Researcher: The target is the regulatory protein TetR, with this sequence: MGVSAAETAKKHEEILDKSIRLFRQDGLNVSVGEVMKAAGLTHGPFYNHFSSKEALIVEALTRAMDRGSSELEEYPKTERGRRDYLDTYLSSAHASDLKGGCTIAALAVEVAREPAIAKPFTEKLKETIATFSEHFPWARGKRQARGLAIHAFSSMVGAVILARAVDDPVFAREILDETRKRIG

The starting minibinder is: DELKRLKKIIKRLQEILYALRERLRKLRRLIAENKGSPDGKKYEAEYAFVLFIYKKLERVFARYLIAKSKVKKKKKKGKKGKKDKKDKKDKDK

Predicted complex (target, then binder):
């Protein structure tokens, strides 16, 4: 009896889940061998699932960005929903959670060094910004709402990046709290 | 010791906060799937409570990160002070 299509699909999803967690924690230079080991597999089956490491990265990244947008859309389309989303995002608990936290905050700098990844990243980021702008109430006009949403999104992602990088938890808290306050 | 105890508490808080975030995600989906029903109202009440607990607990977590940092700095300064005193004693000999 050979491996079923269902078993192959399950292994594929597991490789994606393990890889994105490793990429978020350790960056895009994590080897195929390390990813496969984390998934409980040898290196050999990798090419049954992905044509290249680059293909793995693109699929894992875009899937994680889609999940982030879907989670955002689960919040109510109200000022209260926006506040709850921002409060949760700009928390010390989220900032400290590299493996399970925001994929964009973890990987945007890495993507800037990888031209082949940058194109699918750009397409997904445009979708994420559109979702963030259109889902929550920001302003009456679409252009002003989009500008406010871009500013807020850039600020919250930047705050998490900085909070993760500094070796000073008082300062990290200040960065998160001041950013949350100024967004409104 | 104090540093080891703080690290243990921080790890435990990380696990709890992760579980609360996952519960909040599930509740948001359940609320959306049950909009306008009695089950939806039940999930909304639970969501508000879990979110309240999450916000309080993440502030506690932040205080423990700060406490750990302060203990680490005192330990590092104490070791430097002992080393400086030892080097001074050896020099005077």

No binder here has been made or tested, so every structure and binding effect is a prediction.

Choose one label for R21K+E58K+L65F: beneficial, detrimental, or neutral.

Modeller: Predicted to be severely detrimental, so the starting sequence remains the working design. Binder R21 forms a salt bridge with target D97, and L65 grazes target S96 and P169. Binder E58 rests against target S91, hydrogen-bonds to the S92 backbone and pairs with R173. The variant has no reliable placement on the target. Lysine at 58 would bring positive charge up to R173, a plausible cause, though the three replacements can't be separated.

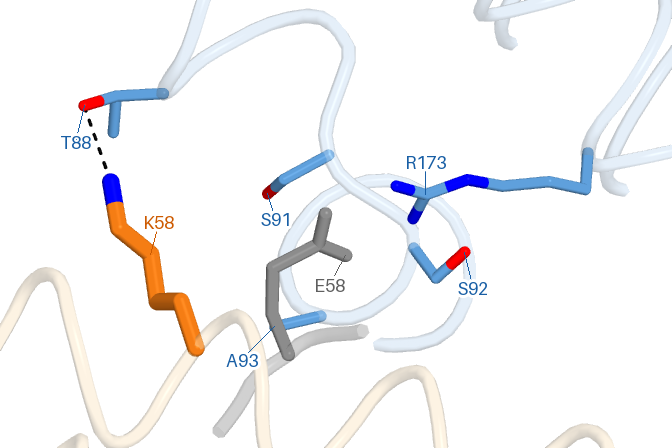
E58K near target S91, S92, A93 and R173, with the old side chain gray, the new one orange and target residues blue. In every panel, a dashed line is a polar contact in that particular model; some don't hold up in repeat predictions, and the text doesn't count them.

Researcher: Give me a call on Y54M: keep, cut, or indifferent?

Modeller: Cut; predicted binding worsens. Y54, on the binder's second helix, lies against target T88 and hydrogen-bonds to S91. Methionine only brushes T88. Binder E58 also loses its salt bridge to target R173, and new contacts with target E74 and A93 apparently don't compensate. A flexible chain may support this patch less well than a rigid ring.

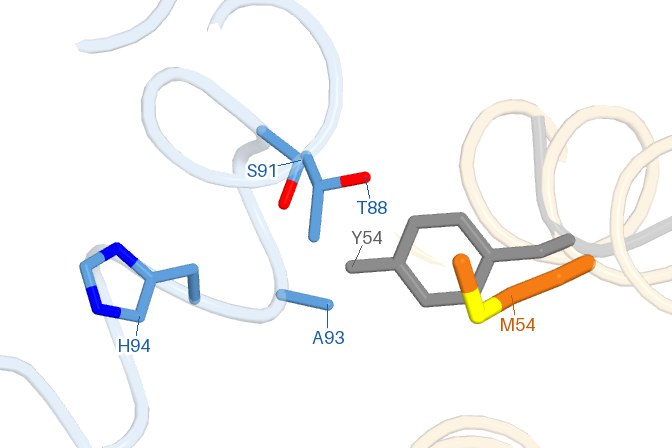
Y54M with target T88, S91, A93 and H94.

Researcher: Does E58D weaken or strengthen the association with the target?

Modeller: It strengthens the predicted association greatly, and joins the working design. Aspartate retains the contact with target S91, the hydrogen bond to the S92 backbone and the salt bridge with R173. It also nestles against S92 and adds a hydrogen bond to the A93 backbone. With the same charge and one less methylene, it probably holds its carboxylate at a better distance to accept bonds from both backbone NH groups.

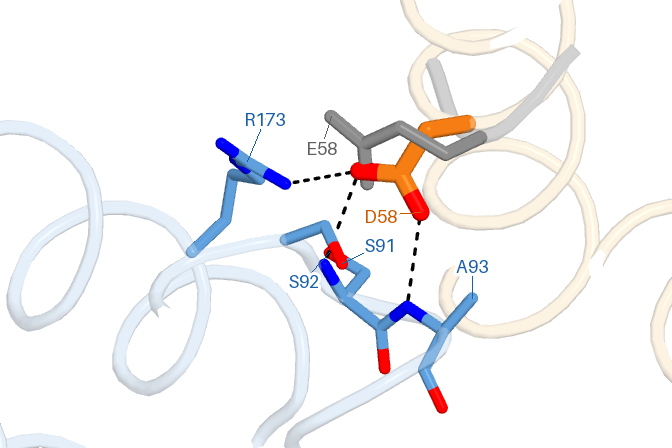
E58D with target S91, S92, A93 and R173.

Researcher: With Q14F+L51F+K73H, would you call the result a stronger or weaker binder?

Modeller: Stronger, by prediction, and all three carry forward. On the first helix, Q14 only skims target S96, whereas phenylalanine lies against S96 and D97. On the second, F51 extends leucine's contact with target D84 to D87. Binder position 73 has no lasting contact either way, and Y54 loses touch with target T88. The broader coverage by the two rings may explain the gain, but no replacement can be credited individually.

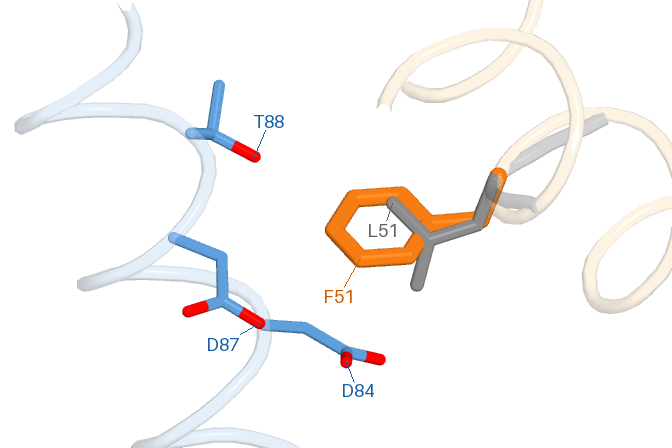
L51F with target D84, D87 and T88.

Researcher: Determine whether binding rises after K42A+Y54F+K76R.

Modeller: No, predicted binding stays about flat, and the working design is unchanged. Binder positions 42 and 76 don't engage the target. F54 still rests on target S91 but lacks the hydroxyl to hydrogen-bond with it, and binder R21 slips off target T88. Taken with the methionine result, this suggests that the ring at 54 matters more than its hydroxyl.

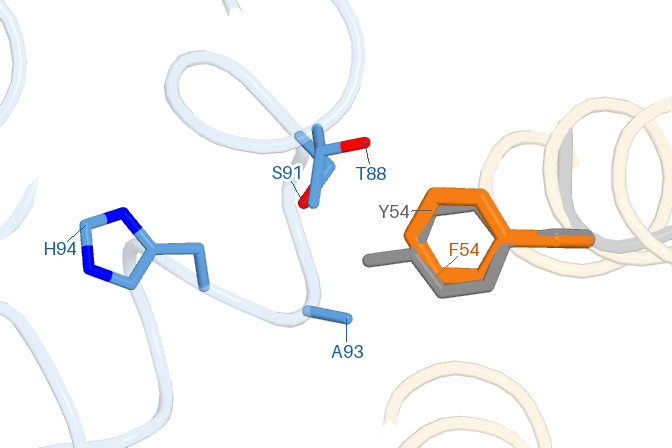
Y54F with target T88, S91, A93 and H94.

Researcher: Quick sanity check on R5E+K26Q+A48D: gain, loss, or wash?

Modeller: A predicted wash, so none is adopted. Binder positions 5 and 26 make no sustained target contact before or after. Neither does A48, but aspartate there reaches target R80 and forms a salt bridge, with no evident net benefit.

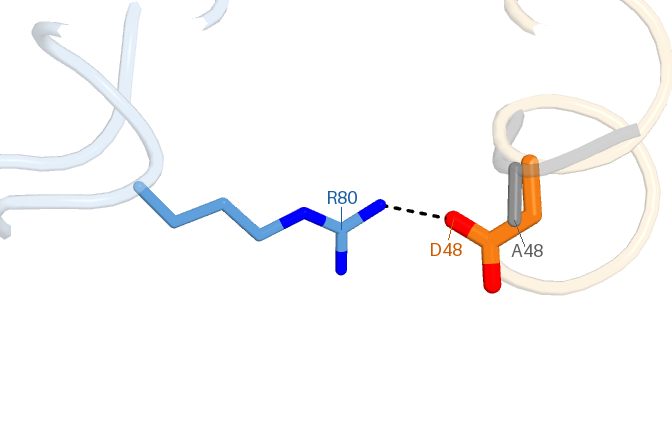
A48D, from the triple variant, with target R80.

Researcher: Is A48D alone beneficial, detrimental, or neutral?

Modeller: Neutral in the prediction, and A48 stays. The salt bridge to target R80 appears again, so the other two replacements probably weren't masking a gain. An ion pair at the edge of an interface may barely repay the cost of displacing water from both charges.

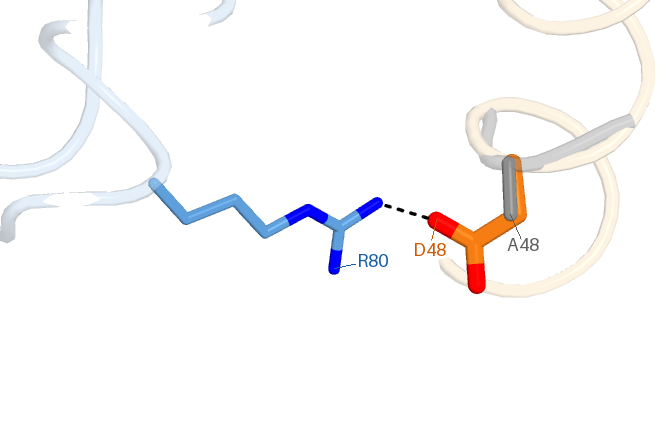
A48D alone with target R80.

Researcher: What's the call on K8R: keep, cut, or indifferent?

Modeller: Indifferent; computed binding is flat, and we retain lysine. This position near the start of the binder's first helix keeps its charge, and neither side chain finds a steady partner on the target.

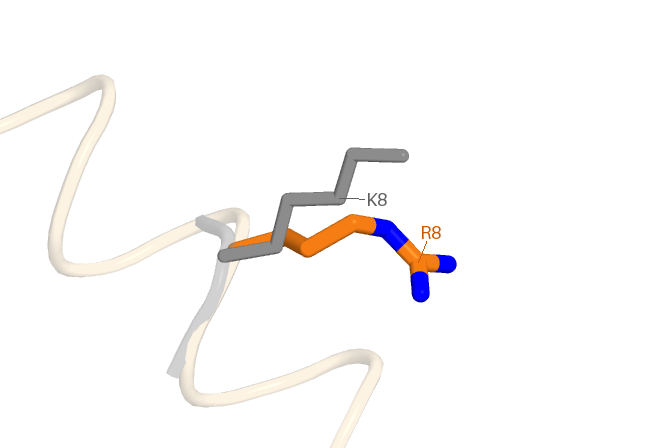
K8R, with no target residue close enough to be drawn.

Researcher: Does R59P weaken or strengthen the association?

Modeller: It is predicted to do neither, so the working design stands. Binder R59 forms a salt bridge with target D177 but also presses against the like-charged R173. Proline gives up the bridge and only grazes R173, so lost attraction and relieved repulsion may cancel. Proline usually strains a helix, though no net penalty shows here.

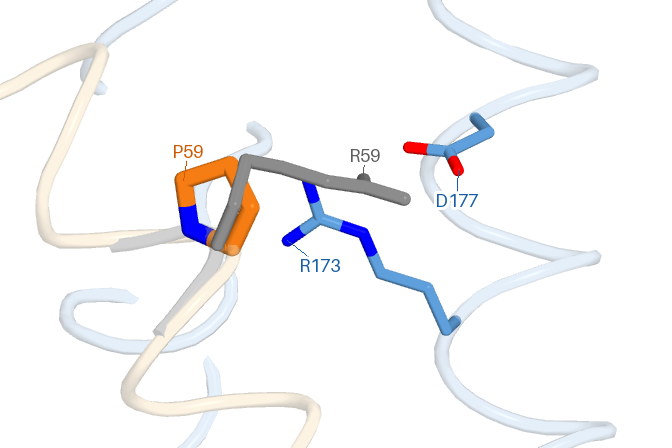
R59P with target R173 and D177.

Researcher: Would F14L+R21K+Y54F make a stronger or weaker binder?

Modeller: Neither; predicted binding is comparable, and nothing carries forward. L14 touches target A93 and S96, where phenylalanine covers S96 and D97. K21 loses arginine's salt bridge to target D97 and only brushes T88 and H94. F54 again keeps contact with target S91 without the hydrogen bond. Meanwhile, binder Y18 comes against target D97 and hydrogen-bonds to it, which may make up for the lost bridge.

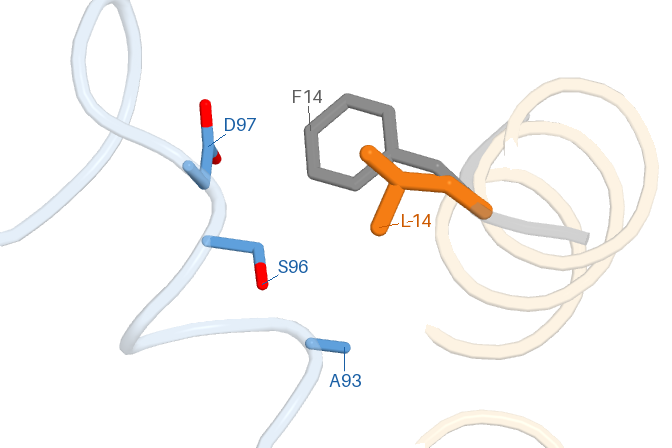
F14L with target A93, S96 and D97.

Researcher: Does binding rise after Y64V+I66V+D87E in the binder?

Modeller: No, it stays about level in the prediction, and we keep the working design. Binder positions 64 and 87 hold no steady contact with the target. Valine at 66 sits against target P169 and V170 just as isoleucine does, so this small nonpolar patch seems to accept either branched side chain.

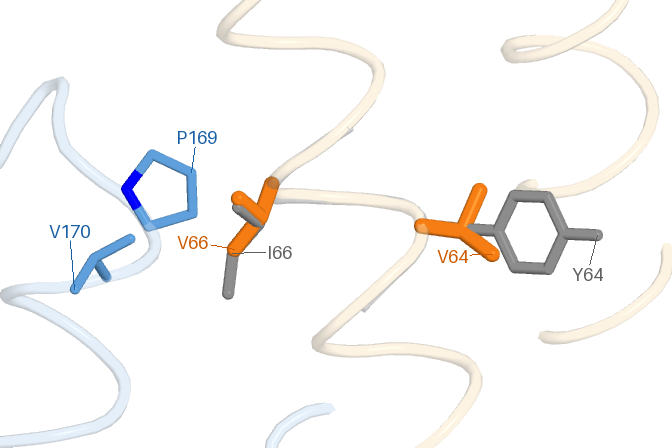
I66V and Y64V with target P169 and V170.

Researcher: And R59E: gain, loss, or wash?

Modeller: A wash by prediction, so R59 stays. Glutamate could in principle pair with target R173, but it makes only glancing contact, and the salt bridge to target D177 is gone. With arginine, proline and glutamate faring alike, position 59 appears to contribute little overall.

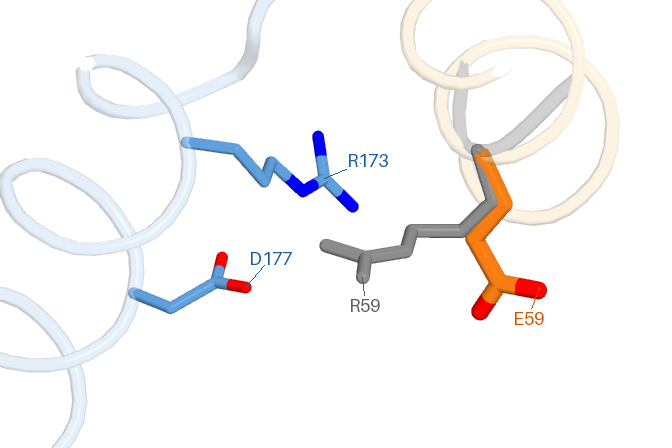
R59E with target R173 and D177.

Researcher: Label R25A+R28W+F61L: beneficial, detrimental, or neutral.

Modeller: Strongly detrimental to predicted binding, and it is dropped. R25 lies against target E71, while alanine merely skims E74. W28 contacts target Y75 and P76 but loses arginine's hydrogen bond to Y75. L61 retains target S92 and A93 but falls short of S96, which phenylalanine reaches.

Elsewhere, binder F14 shifts from target D97 toward A93, R21 loses its bridge to D97, and R29 no longer leans on E74. Removing two arginines beside an acidic surface and shrinking residue 61 could each contribute.

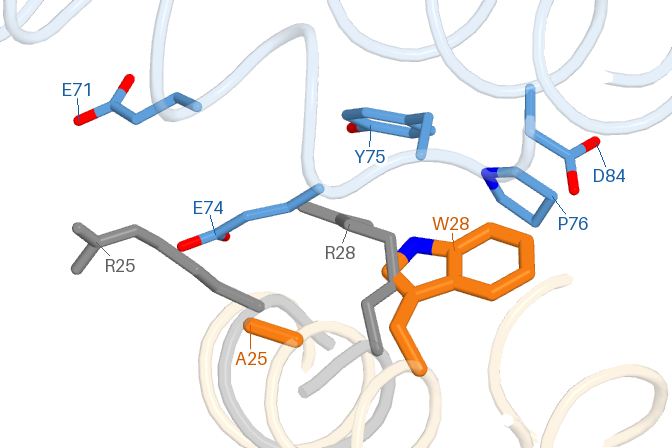
R28W and R25A with target E71, E74, Y75, P76 and D84.

Researcher: Keep, cut, or indifferent on R29I+D58Y+F61Y?

Modeller: Cut; predicted binding worsens sharply. No dependable bound arrangement emerges, so I can only reason from the old contacts. Isoleucine can't reproduce R29's salt bridge with target E74. Tyrosine at 58 puts a bulky, uncharged ring where aspartate meets the target's S92 and A93 backbone and R173. Y61 adds a hydroxyl where phenylalanine fits against target S92, A93 and S96. The share due to each is unknown.

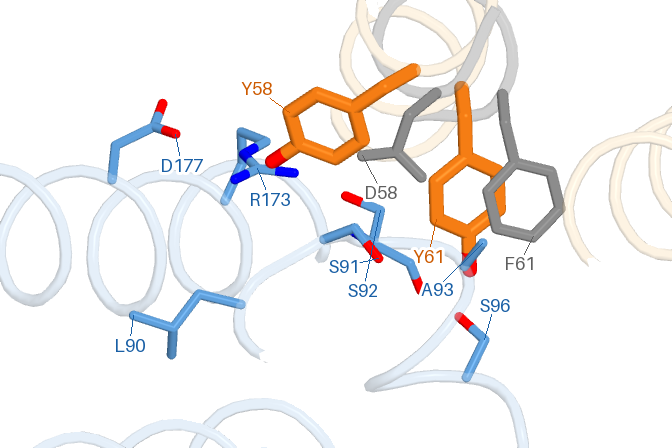
D58Y and F61Y, with the variant laid onto the working design's pose, near target S91, S92, A93, S96 and R173.

Researcher: Does R28M+D58K+F61L weaken or strengthen the association?

Modeller: It weakens the predicted association greatly and is discarded. This variant also lacks a trustworthy position on the target. Methionine is poorly suited to replace R28's hydrogen bond with target Y75, and leucine offers less surface than F61. Lysine at 58 can't accept the backbone hydrogen bonds and would face target R173 with like charge. Every variant without an acid at 58 loses its placement, which implicates that position, although each carries other replacements too.

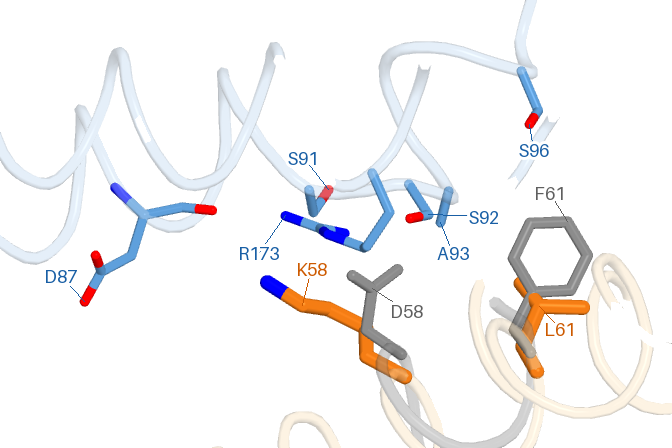
D58K and F61L, with the variant laid onto the working design's pose, near target S91, S92, A93, S96 and R173.

Researcher: Would R21E+F51V+R59L give a stronger or weaker binder?

Modeller: Much weaker, as modelled, so the working design holds. E21 loses arginine's salt bridge to target D97 and keeps only a faint contact with T88. V51 just grazes target D84, whereas phenylalanine spans D84 and D87. L59 drops the bridge to target D177 and only skims R173, and binder F14 comes away from target S96. Since other replacements at 59 are tolerated, I suspect the charge reversal at 21, the smaller side chain at 51, or both.

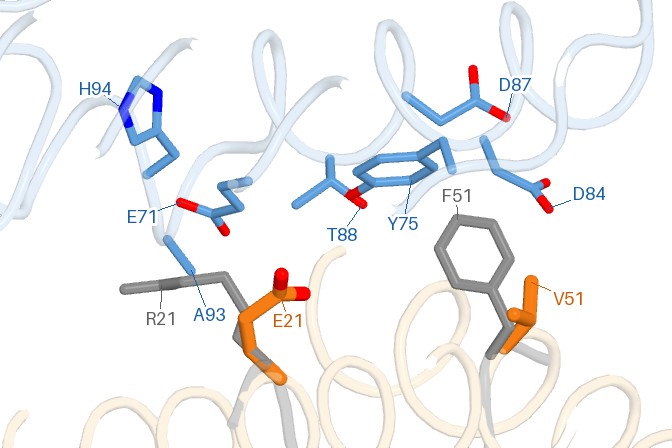
R21E and F51V with target residues including D84, D87, T88, A93 and H94.

Researcher: Which design is best overall?

Modeller: The one carrying Q14F+L51F+E58D+K73H, which has a confidently modelled interface and is predicted to bind far better than the start: DELKRLKKIIKRLFEILYALRERLRKLRRLIAENKGSPDGKKYEAEYAFVFFIYKKLDRVFARYLIAKSKVKHKKKKGKKGKKDKKDKKDKDK

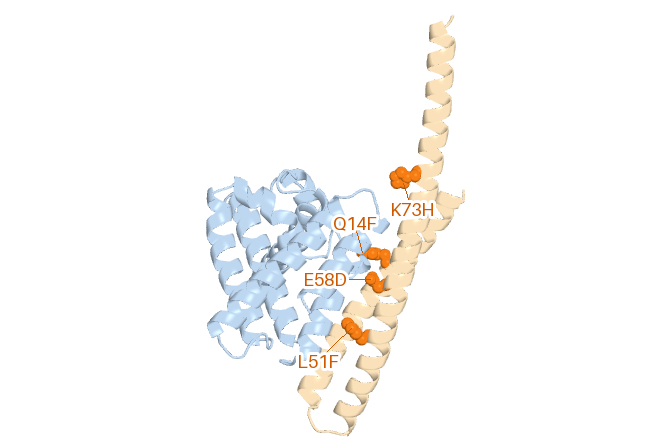
The final complex, with the target pale blue, the binder pale orange and side chains that differ from the start as orange spheres.

Researcher: What does this target want from a binder?

Modeller: Most clearly, the predictions favor a short acid at binder position 58, where aspartate bonds to the target's S92 and A93 backbone and pairs with R173. Around it they favor aromatic rings: tyrosine or phenylalanine at 54 against target S91 and, on evidence from combined replacements, phenylalanine at 51 over target D84 and D87 and at 61 over S92, A93 and S96. Position 14, beside target S96, appears to accept phenylalanine or leucine, and 66 takes isoleucine or valine against target P169 and V170.

They also favor retaining the first helix's arginines, with 21 facing target D97 and 25, 28 and 29 along target E71, Y75 and E74, though none is assessed alone.

Avoid methionine at 54, and treat lysine or tyrosine at 58, an acid at 21 and smaller side chains at 51 or 61 as suspect. Changing 59, adding a salt bridge from 48 or altering residues away from the interface brings little predicted benefit.